Researcher: What is the starting design, and how does it sit on its target? The target is a gamma carbonic anhydrase family protein from unclassified Elusimicrobiota, and the binder is a 67-residue minibinder.

Target sequence: MIREFGGHKPTIHPSAFVHETAEIIGKVTLEKNASVWPYCVLRGDIAEILIGEGTNIQDNTVIHTNEGKPSILGKGISVGHSVVLHGCTVKDHCIIGMGAILLDGTVVEEECIIGAGAVLSPNTKVAKGSMALGVPARVVRPLRLDEIEHILWNAQEYLRLSDAHRKTSRKIF

Starting binder: SERDQLMEILPEARAQAREAERKIKRIEDKIKRGEATEEERERLKRLKIIRGSLNARKETTIEQLMA

Here is the predicted structure of the unmutated complex.
């Protein structure tokens, strides 16, 4: 369901894929080739939400904001299942592992992997090209080149999969 | 410290850039011979994006260390 709130309508690029069960409310921008998967909630009723080109937001992920704390995602990001993004910035070409929690003021720089189930405490910064794991999350090492290749590959695969859903997925009942 | 983190980042970025360059050259040589697969052509595109990103990271890190 796509909804306006407080006089603000979501801005959705025509090429973006939004599953029918996703809830997108208010100050939300989806750029070219972005995708939002089943049962996601993107609620832009305080500060804005921006989803950059080719970024995928996977099943059951919740994105919200706080006053002065928008949620801004760059391009080519894969946000795993059941993630919570709350007033954070994620820069280009990252993977946010399933079940992770990114709290207000966190910044994940380019080409990072946040491990499954990791919790980034408020205002945490993750430097370019890092692997961060745990609760609370810590940078544990630089990424290997094959991990950076995988980030780009994974975002491309989700783009292909979203096109397949448009073409071949239909409600039966 | 910030300087210690930068001193770790730079050698890794340099090594990864060299590794990416070797992989790019290997695939480009296969293309010249007509031996590259479609997956290798797609990988080449990704590696070129990564090379650009790694070179930028090197440049930014050097600037920060020189400040």
């Amino acid at each position: 369901m796509i909804r306006e709130f407080g006089g603000h309508k979501p801005t959705i690029h025509p090429s973006a894929f939004v599953h029918e069960t996703a809830e997108i409310i208010g100050k939300v921008t989806l750029e070219k080739n972005a995708s939002v998967w089943p049962y996601c909630v993107l609620r832009g009723d305080i500060a804005e939400i921006l989803i950059g080109e080719g970024t995928n937001i996977q099943d059951n992920t919740v994105i919200h904001t706080n006053e002065g704390k928008p949620s801004i995602l760059g391009k080519g990001i894969s946000v795993g299942h059941s993630v919570v993004l709350h007033g954070c910035t994620v820069k280009d070409h990252c993977i946010i592992g399933m079940g992770a929690i990114l709290l207000d003021g966190t910044v994940v720089e380019e080409e990072c992997i946040i491990g499954a189930g990791a919790v980034l405490s408020p205002n945490t910064k993750v430097a370019k090209g890092s692997m961060a794991l745990g609760v609370p999350a810590r940078v544990v090492r630089p990424l290997r080149l094959d991990e950076i290749e995988h980030i780009l590959w994974n975002a491309q695969e989700y783009l292909r999969l979203s096109d397949a859903h448009r073409k071949t997925s239909r409600k039966i009942f | 410290s910030e300087r210690d983190q930068l001193m770790e980042i730079l050698p890794e970025a340099r090594a990864q850039a060299r590794e990416a360059e070797r992989k790019i050259k290997r695939i480009e040589d296969k293309i010249k011979r007509g031996e590259a697969t479609e997956e290798e052509r797609e990988r080449l595109k990704r590696l070129k994006i990564i090379r650009g990103s790694l070179n930028a990271r090197k440049e930014t890190t050097i600037e920060q260390l020189m400040a």

Modeller: Every structure here is computed, and each shift in binding reflects how a prediction rates the variant's interface, with nothing measured.

The binder lays two helices against the target. On the first, E12 rests on target P142, Q16 hydrogen bonds to the backbone of target L143, and E19 and K23 lie against target L145. On the second, R46, L47, I49 and I50 cover a target helix bearing I148, E149, L152, W153 and Q156. Binder K23 and R43 form salt bridges with target E149, while binder S53 and R57 engage target E111.

Researcher: Take this design as the template, meaning the best so far. The first trial changes I to K at position 49 and L to A at position 54. What happens?

Modeller: The predicted effect is strongly negative, and the binder has no reliable placement. Its I49 lies against target L152, and its L54 grazes target L145 and I148. Adding a charge and trimming a leucine could each weaken this hydrophobic contact.

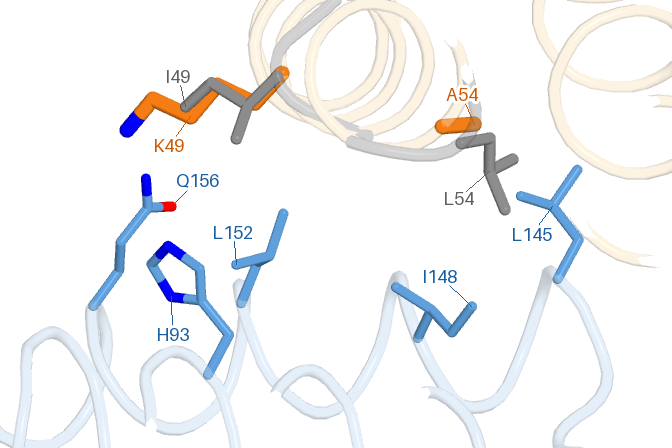
I49K and L54A near target L145, I148 and L152, with old side chains in gray, new ones in orange and target residues in blue. These views use one predicted model apiece and draw its polar contacts as dashes; the text goes by what most predictions agree on, which may be fewer bonds.

Researcher: What about K to L at position 23?

Modeller: The predicted effect is neutral, so the template stays. Leucine gives up the salt bridge to target E149 and only brushes target L145. That bridge appears dispensable, perhaps because binder R43 also pairs with E149.

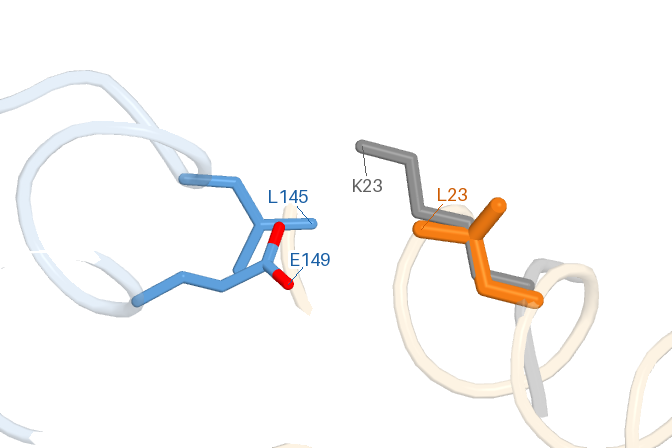
K23L beside target L145 and E149.

Researcher: And L to N at position 47?

Modeller: This has a large negative predicted effect. The leucine rests against target E149, whereas the asparagine variant finds no dependable pose. Glutamate has a nonpolar stem beneath its charge, which a leucine probably covers better than a shorter, polar side chain can.

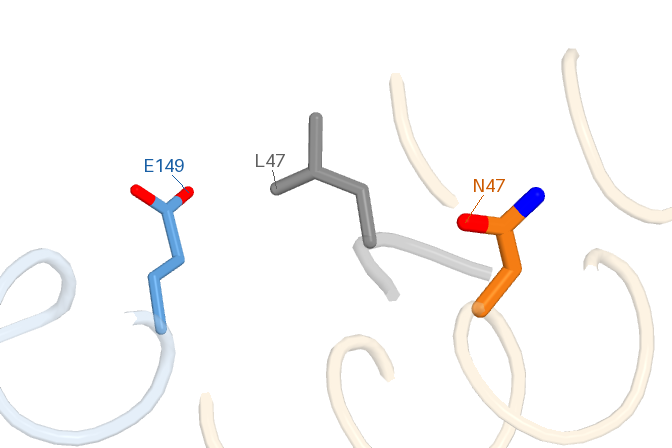
L47N beside target E149.

Researcher: What does R to V at position 57 do?

Modeller: The predicted effect is sharply negative. Arginine forms a salt bridge with target E111 and lies along target K128. Valine has neither the charge nor the reach, which may be why the binder's placement becomes uncertain.

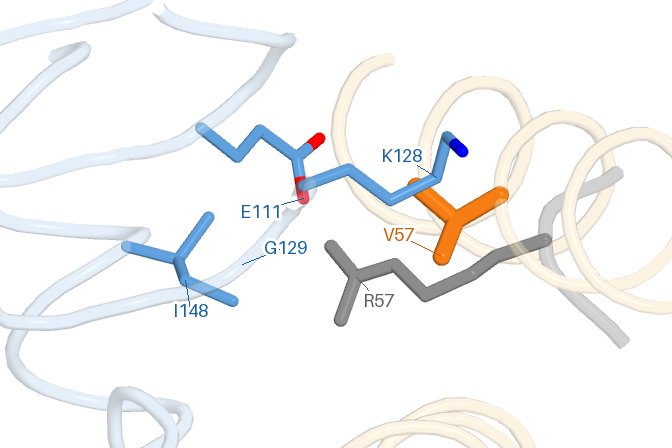
R57V near target E111 and K128.

Researcher: How does Q to N at position 16 fare?

Modeller: Its predicted effect is positive, and this variant becomes the template. Glutamine hydrogen bonds to the backbone of target L143. Asparagine keeps that bond, adds one to the backbone of target L145 and nestles against that leucine, though binder K23 loses touch with it. Being one carbon shorter seems to put the amide where it fits the backbone better.

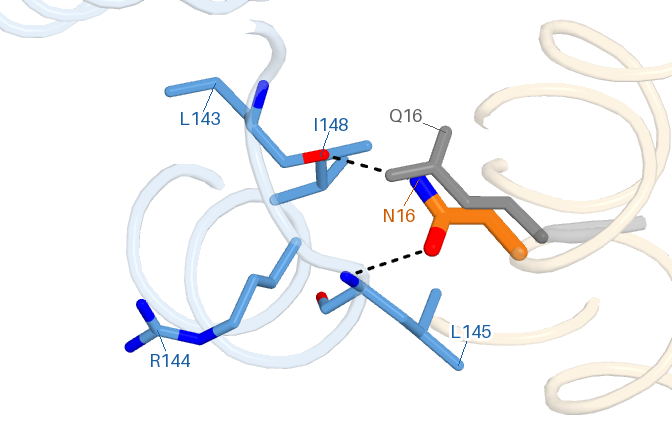
Q16N beside target L143, R144 and L145.

Researcher: Now A to L at position 20, with S to T at position 53?

Modeller: Together their predicted effect is strongly negative, with no trustworthy pose. In the template, binder A20 sits against target L145 and binder S53 hydrogen bonds to target E111. Both replacements add bulk, so crowding is plausible at either site.

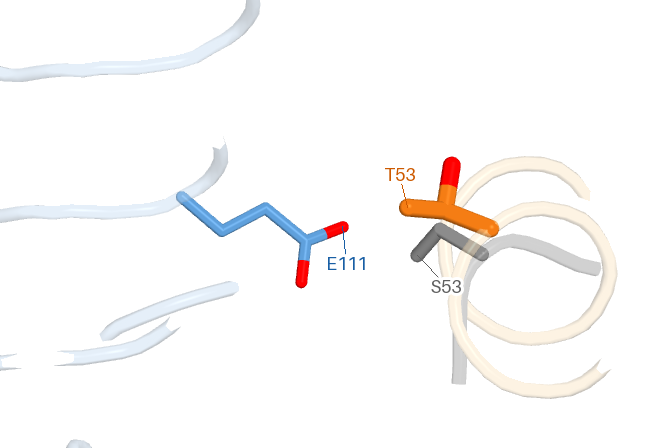
S53T near target E111, with the variant laid onto the earlier design's pose.

Researcher: What about E to T at position 12?

Modeller: The predicted effect is negligible, and the template is unchanged. Threonine leans on target P142 just as glutamate does. Contact with a proline ring is mostly nonpolar, so the charge seems unnecessary.

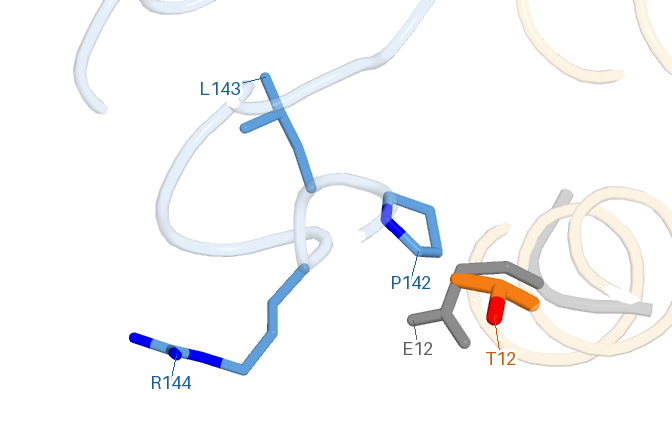
E12T near target P142, L143 and R144.

Researcher: Suppose we change I to L at position 50 and R to E at position 57.

Modeller: That gives a large negative predicted effect. Leucine keeps the isoleucine's contacts with target I148, E149 and L152 but misses L145. At 57, glutamate still touches target K128, but a like charge now sits next to target E111 where the salt bridge was. Repulsion is a likely cause, though the altered packing may contribute.

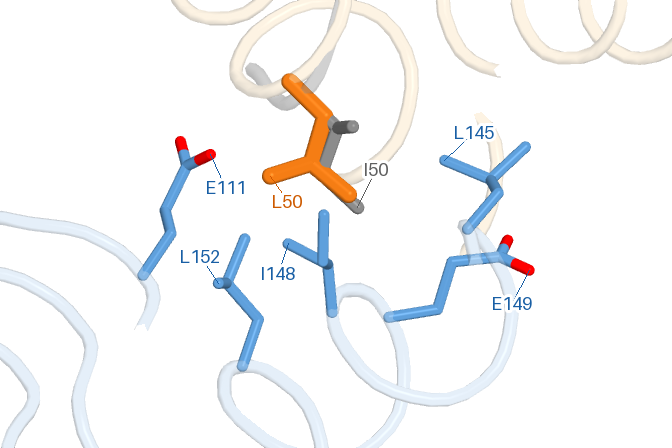
I50L among target L145, I148, E149 and L152.

Researcher: And R to G at position 46, with L to M at position 47?

Modeller: The predicted effect is heavily negative, and the binder cannot be placed with confidence. Its R46 stretches across target L152, W153 and Q156, hydrogen bonding to the last. Glycine removes that whole side chain and tends to loosen helices. Methionine might also fit target E149 less well than leucine, and the pair leaves the blame undivided.

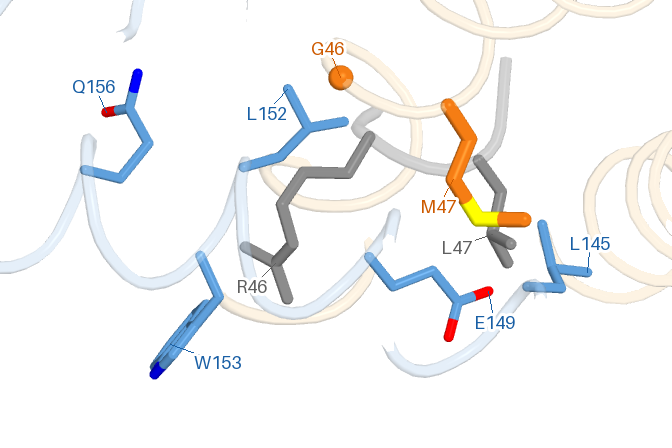
R46G and L47M facing target E149, L152, W153 and Q156.

Researcher: What comes of N to M at position 16?

Modeller: Here the predicted effect is negative. Methionine lies against target R144 and L145 but cannot make asparagine's hydrogen bonds to the backbone. Binder K23 regains target L145, while binder E12 slips off target P142. Nonpolar contact seems a poor substitute for a well-placed amide.

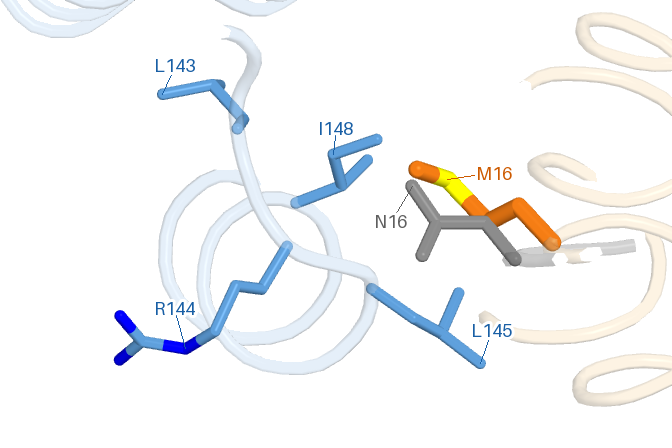
N16M beside target L143, R144 and L145.

Researcher: Next is E to A at position 12, with L to E at position 47.

Modeller: The pair's predicted effect is strongly negative, leaving no reliable pose. Alanine offers target P142 less surface, and the new glutamate would put a negative charge against target E149. I suspect position 47 more, given the earlier asparagine result and the tolerance of threonine at 12, but neither change appears alone.

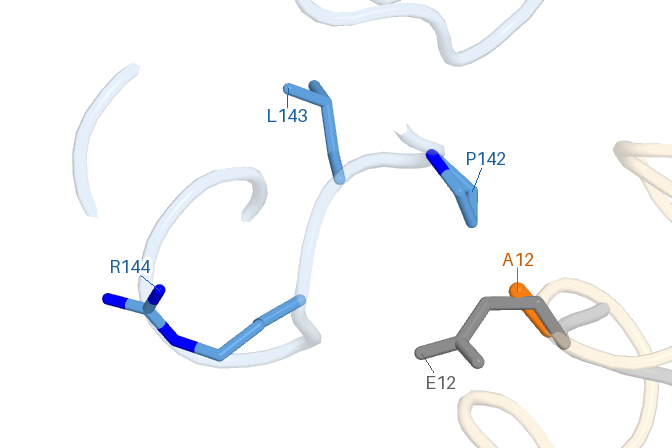
E12A near target P142, L143 and R144.

Researcher: How about I to H at position 49 and S to F at position 53?

Modeller: The predicted effect is negative, despite some new contacts. Histidine keeps isoleucine's contact with target L152 and hydrogen bonds to target H93, and binder Q5 reaches target A127. Phenylalanine lies against target E110 and E111, losing serine's hydrogen bond to E111. Covering acidic groups with a nonpolar ring may cost more than those additions return.

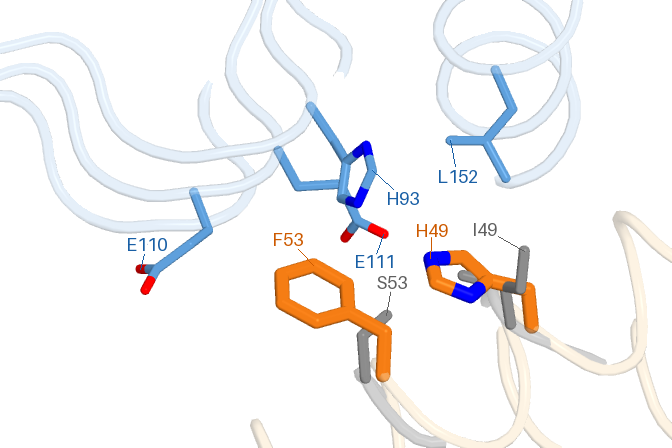
S53F and I49H near target H93, E110, E111 and L152.

Researcher: What follows from R to E at position 22 and K to I at position 58?

Modeller: A positive predicted effect, and both changes enter the template. Neither position has a lasting contact with the target, before or after, though binder N16 now also touches target R144. The contacts do not really explain the gain. A subtle adjustment of the binder's own helices is possible.

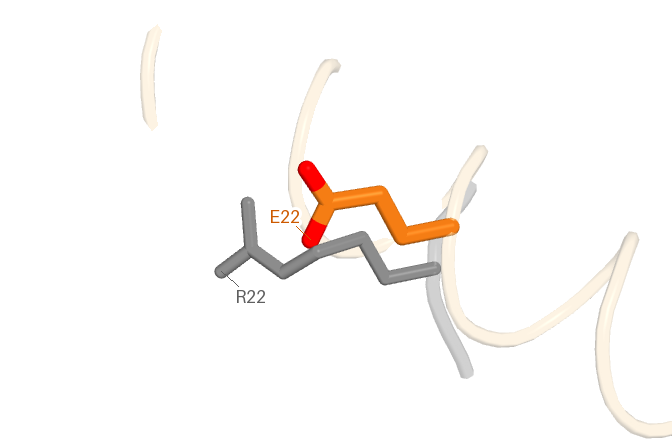
R22E, with no target residue close enough to be drawn.

Researcher: What does R to V at position 57 do on this template?

Modeller: Its predicted effect is negative, though milder than before. This time the pose holds: valine touches target K128 but loses arginine's salt bridge to target E111, with no contact there to replace it. The cost of a change evidently depends on the rest of the binder.

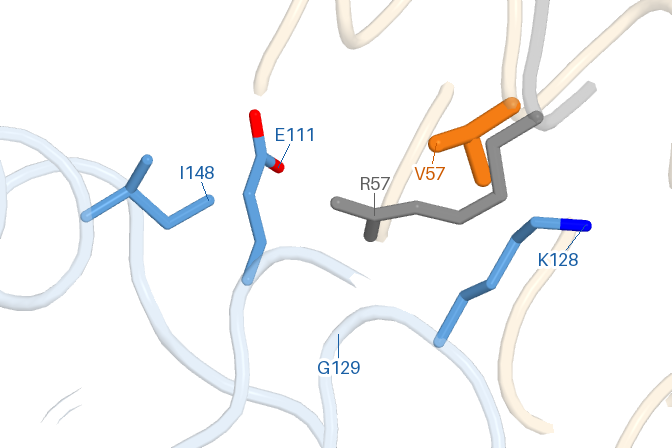
R57V near target E111 and K128.

Researcher: And R to I at position 57, with E to K at position 59?

Modeller: The predicted effect is positive, so this is the new template. Isoleucine gives up the salt bridge too, but unlike valine it lies against both target E111 and K128. Position 59 has no persistent target contact in either form. Elsewhere, binder Q5 gains target A127 and V139, and binder I9 gains A127. The wider packing may offset the lost bridge, but neither change can be credited separately.

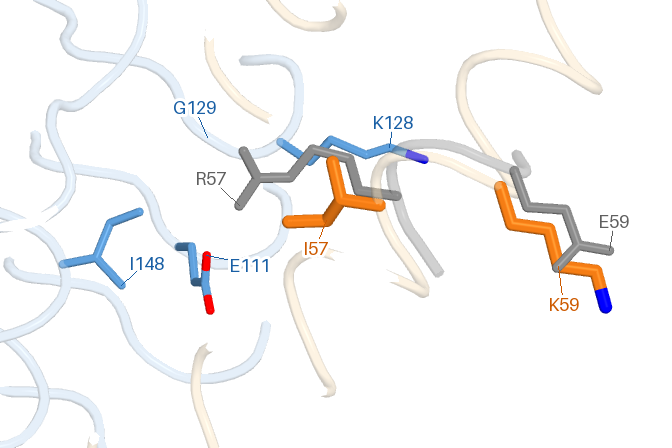
R57I and E59K, with target E111, K128, G129 and I148.

Researcher: What about E to L at position 8, with S to K at position 53?

Modeller: For that pair, the predicted effect is strongly negative. Position 8 only skims target P142 with either side chain. Lysine at 53 might seem a natural partner for target E111, but it rests on target H93 instead, and serine's hydrogen bond to E111 is gone. That loss is the likelier cause.

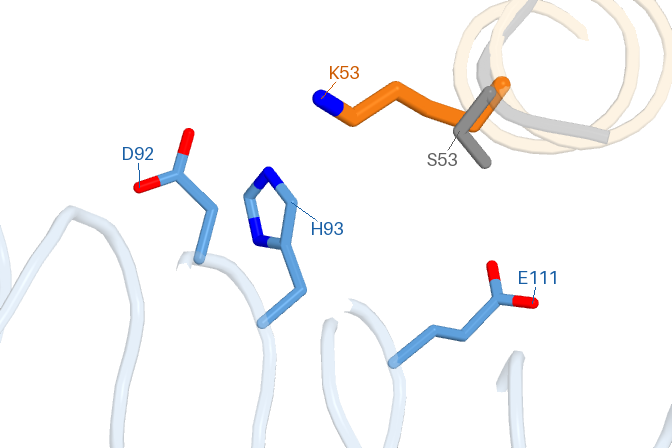
S53K near target D92, H93 and E111.

Researcher: And E to I at position 8 alone?

Modeller: The predicted effect is essentially neutral, and the template stands. Isoleucine settles against target P142, which glutamate only grazes. Extra nonpolar contact at this edge appears to add little.

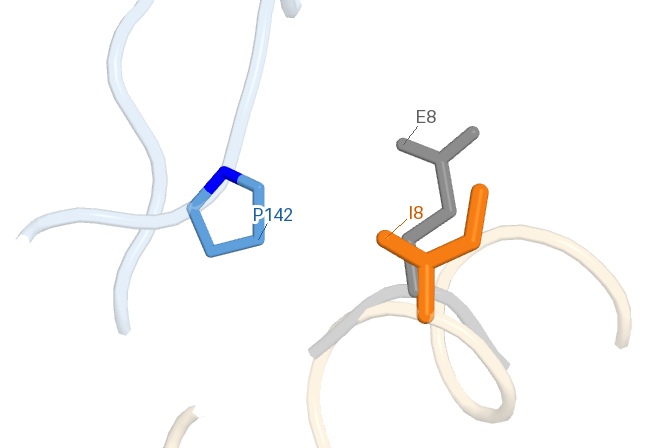
E8I beside target P142.

Researcher: What happens with A to S at position 20 and T to I at position 60?

Modeller: Their predicted effect is large and negative. Serine keeps alanine's contact with target L145 but brings a hydroxyl to a nonpolar surface. Isoleucine touches target K128 without threonine's hydrogen bond to it, and binder Q5 loses target V139. Either mismatch in polarity could be responsible.

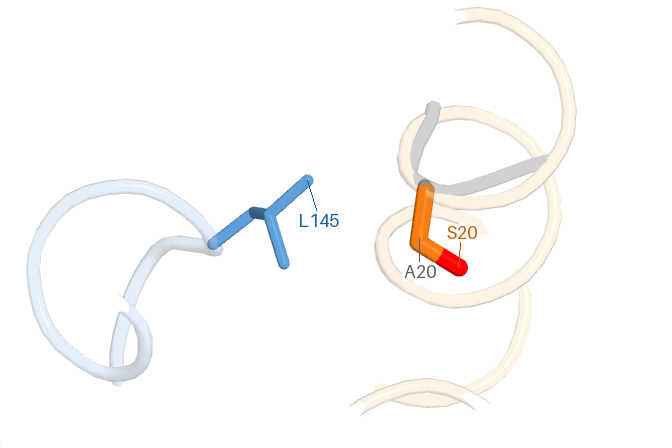
A20S beside target L145.

Researcher: Which design comes out best overall?

Modeller: The template with Q to N at position 16, R to E at 22, R to I at 57, K to I at 58 and E to K at 59. Its predicted binding is much better than the starting design's, and its interface is modelled with confidence.

Final binder: SERDQLMEILPEARANAREAEEKIKRIEDKIKRGEATEEERERLKRLKIIRGSLNAIIKTTIEQLMA

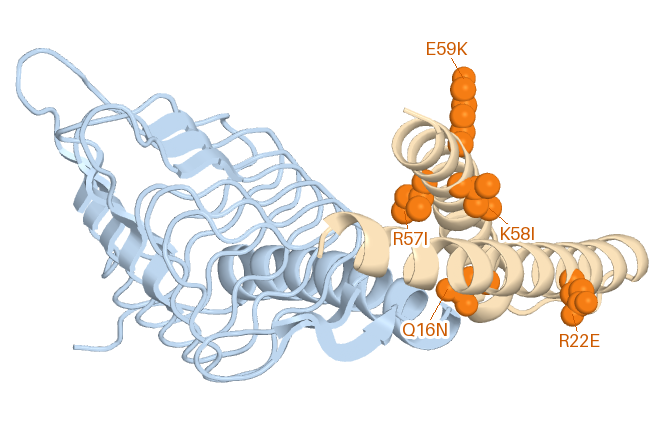
The whole final complex, with the target in pale blue, the binder in pale orange and the side chains that differ from the start as orange spheres.

Researcher: So what does this target want from a binder?

Modeller: The predictions favor close packing along the target helix from L145 to Q156, supplied by binder A20, L47, I49 and I50, with R46 reaching across to hydrogen bond to Q156. The clearest single-change evidence supports leucine at 47 and a short amide at 16 that meets the backbone of target L143 and L145.

Around target E111 and K128, they favor small hydrogen-bonding side chains at binder 53 and 60, although those positions only change in pairs. Binder 57 does best when it reaches both target residues, as arginine does, or isoleucine alongside K59. Positions 8, 12 and 23 each tolerate a substitution.

The predictions argue against acidic side chains facing target E111 or E149, polar ones at binder 47, valine at 57, extra bulk at 20 or 53, and trading the hydrogen bonds at 16 for nonpolar contact.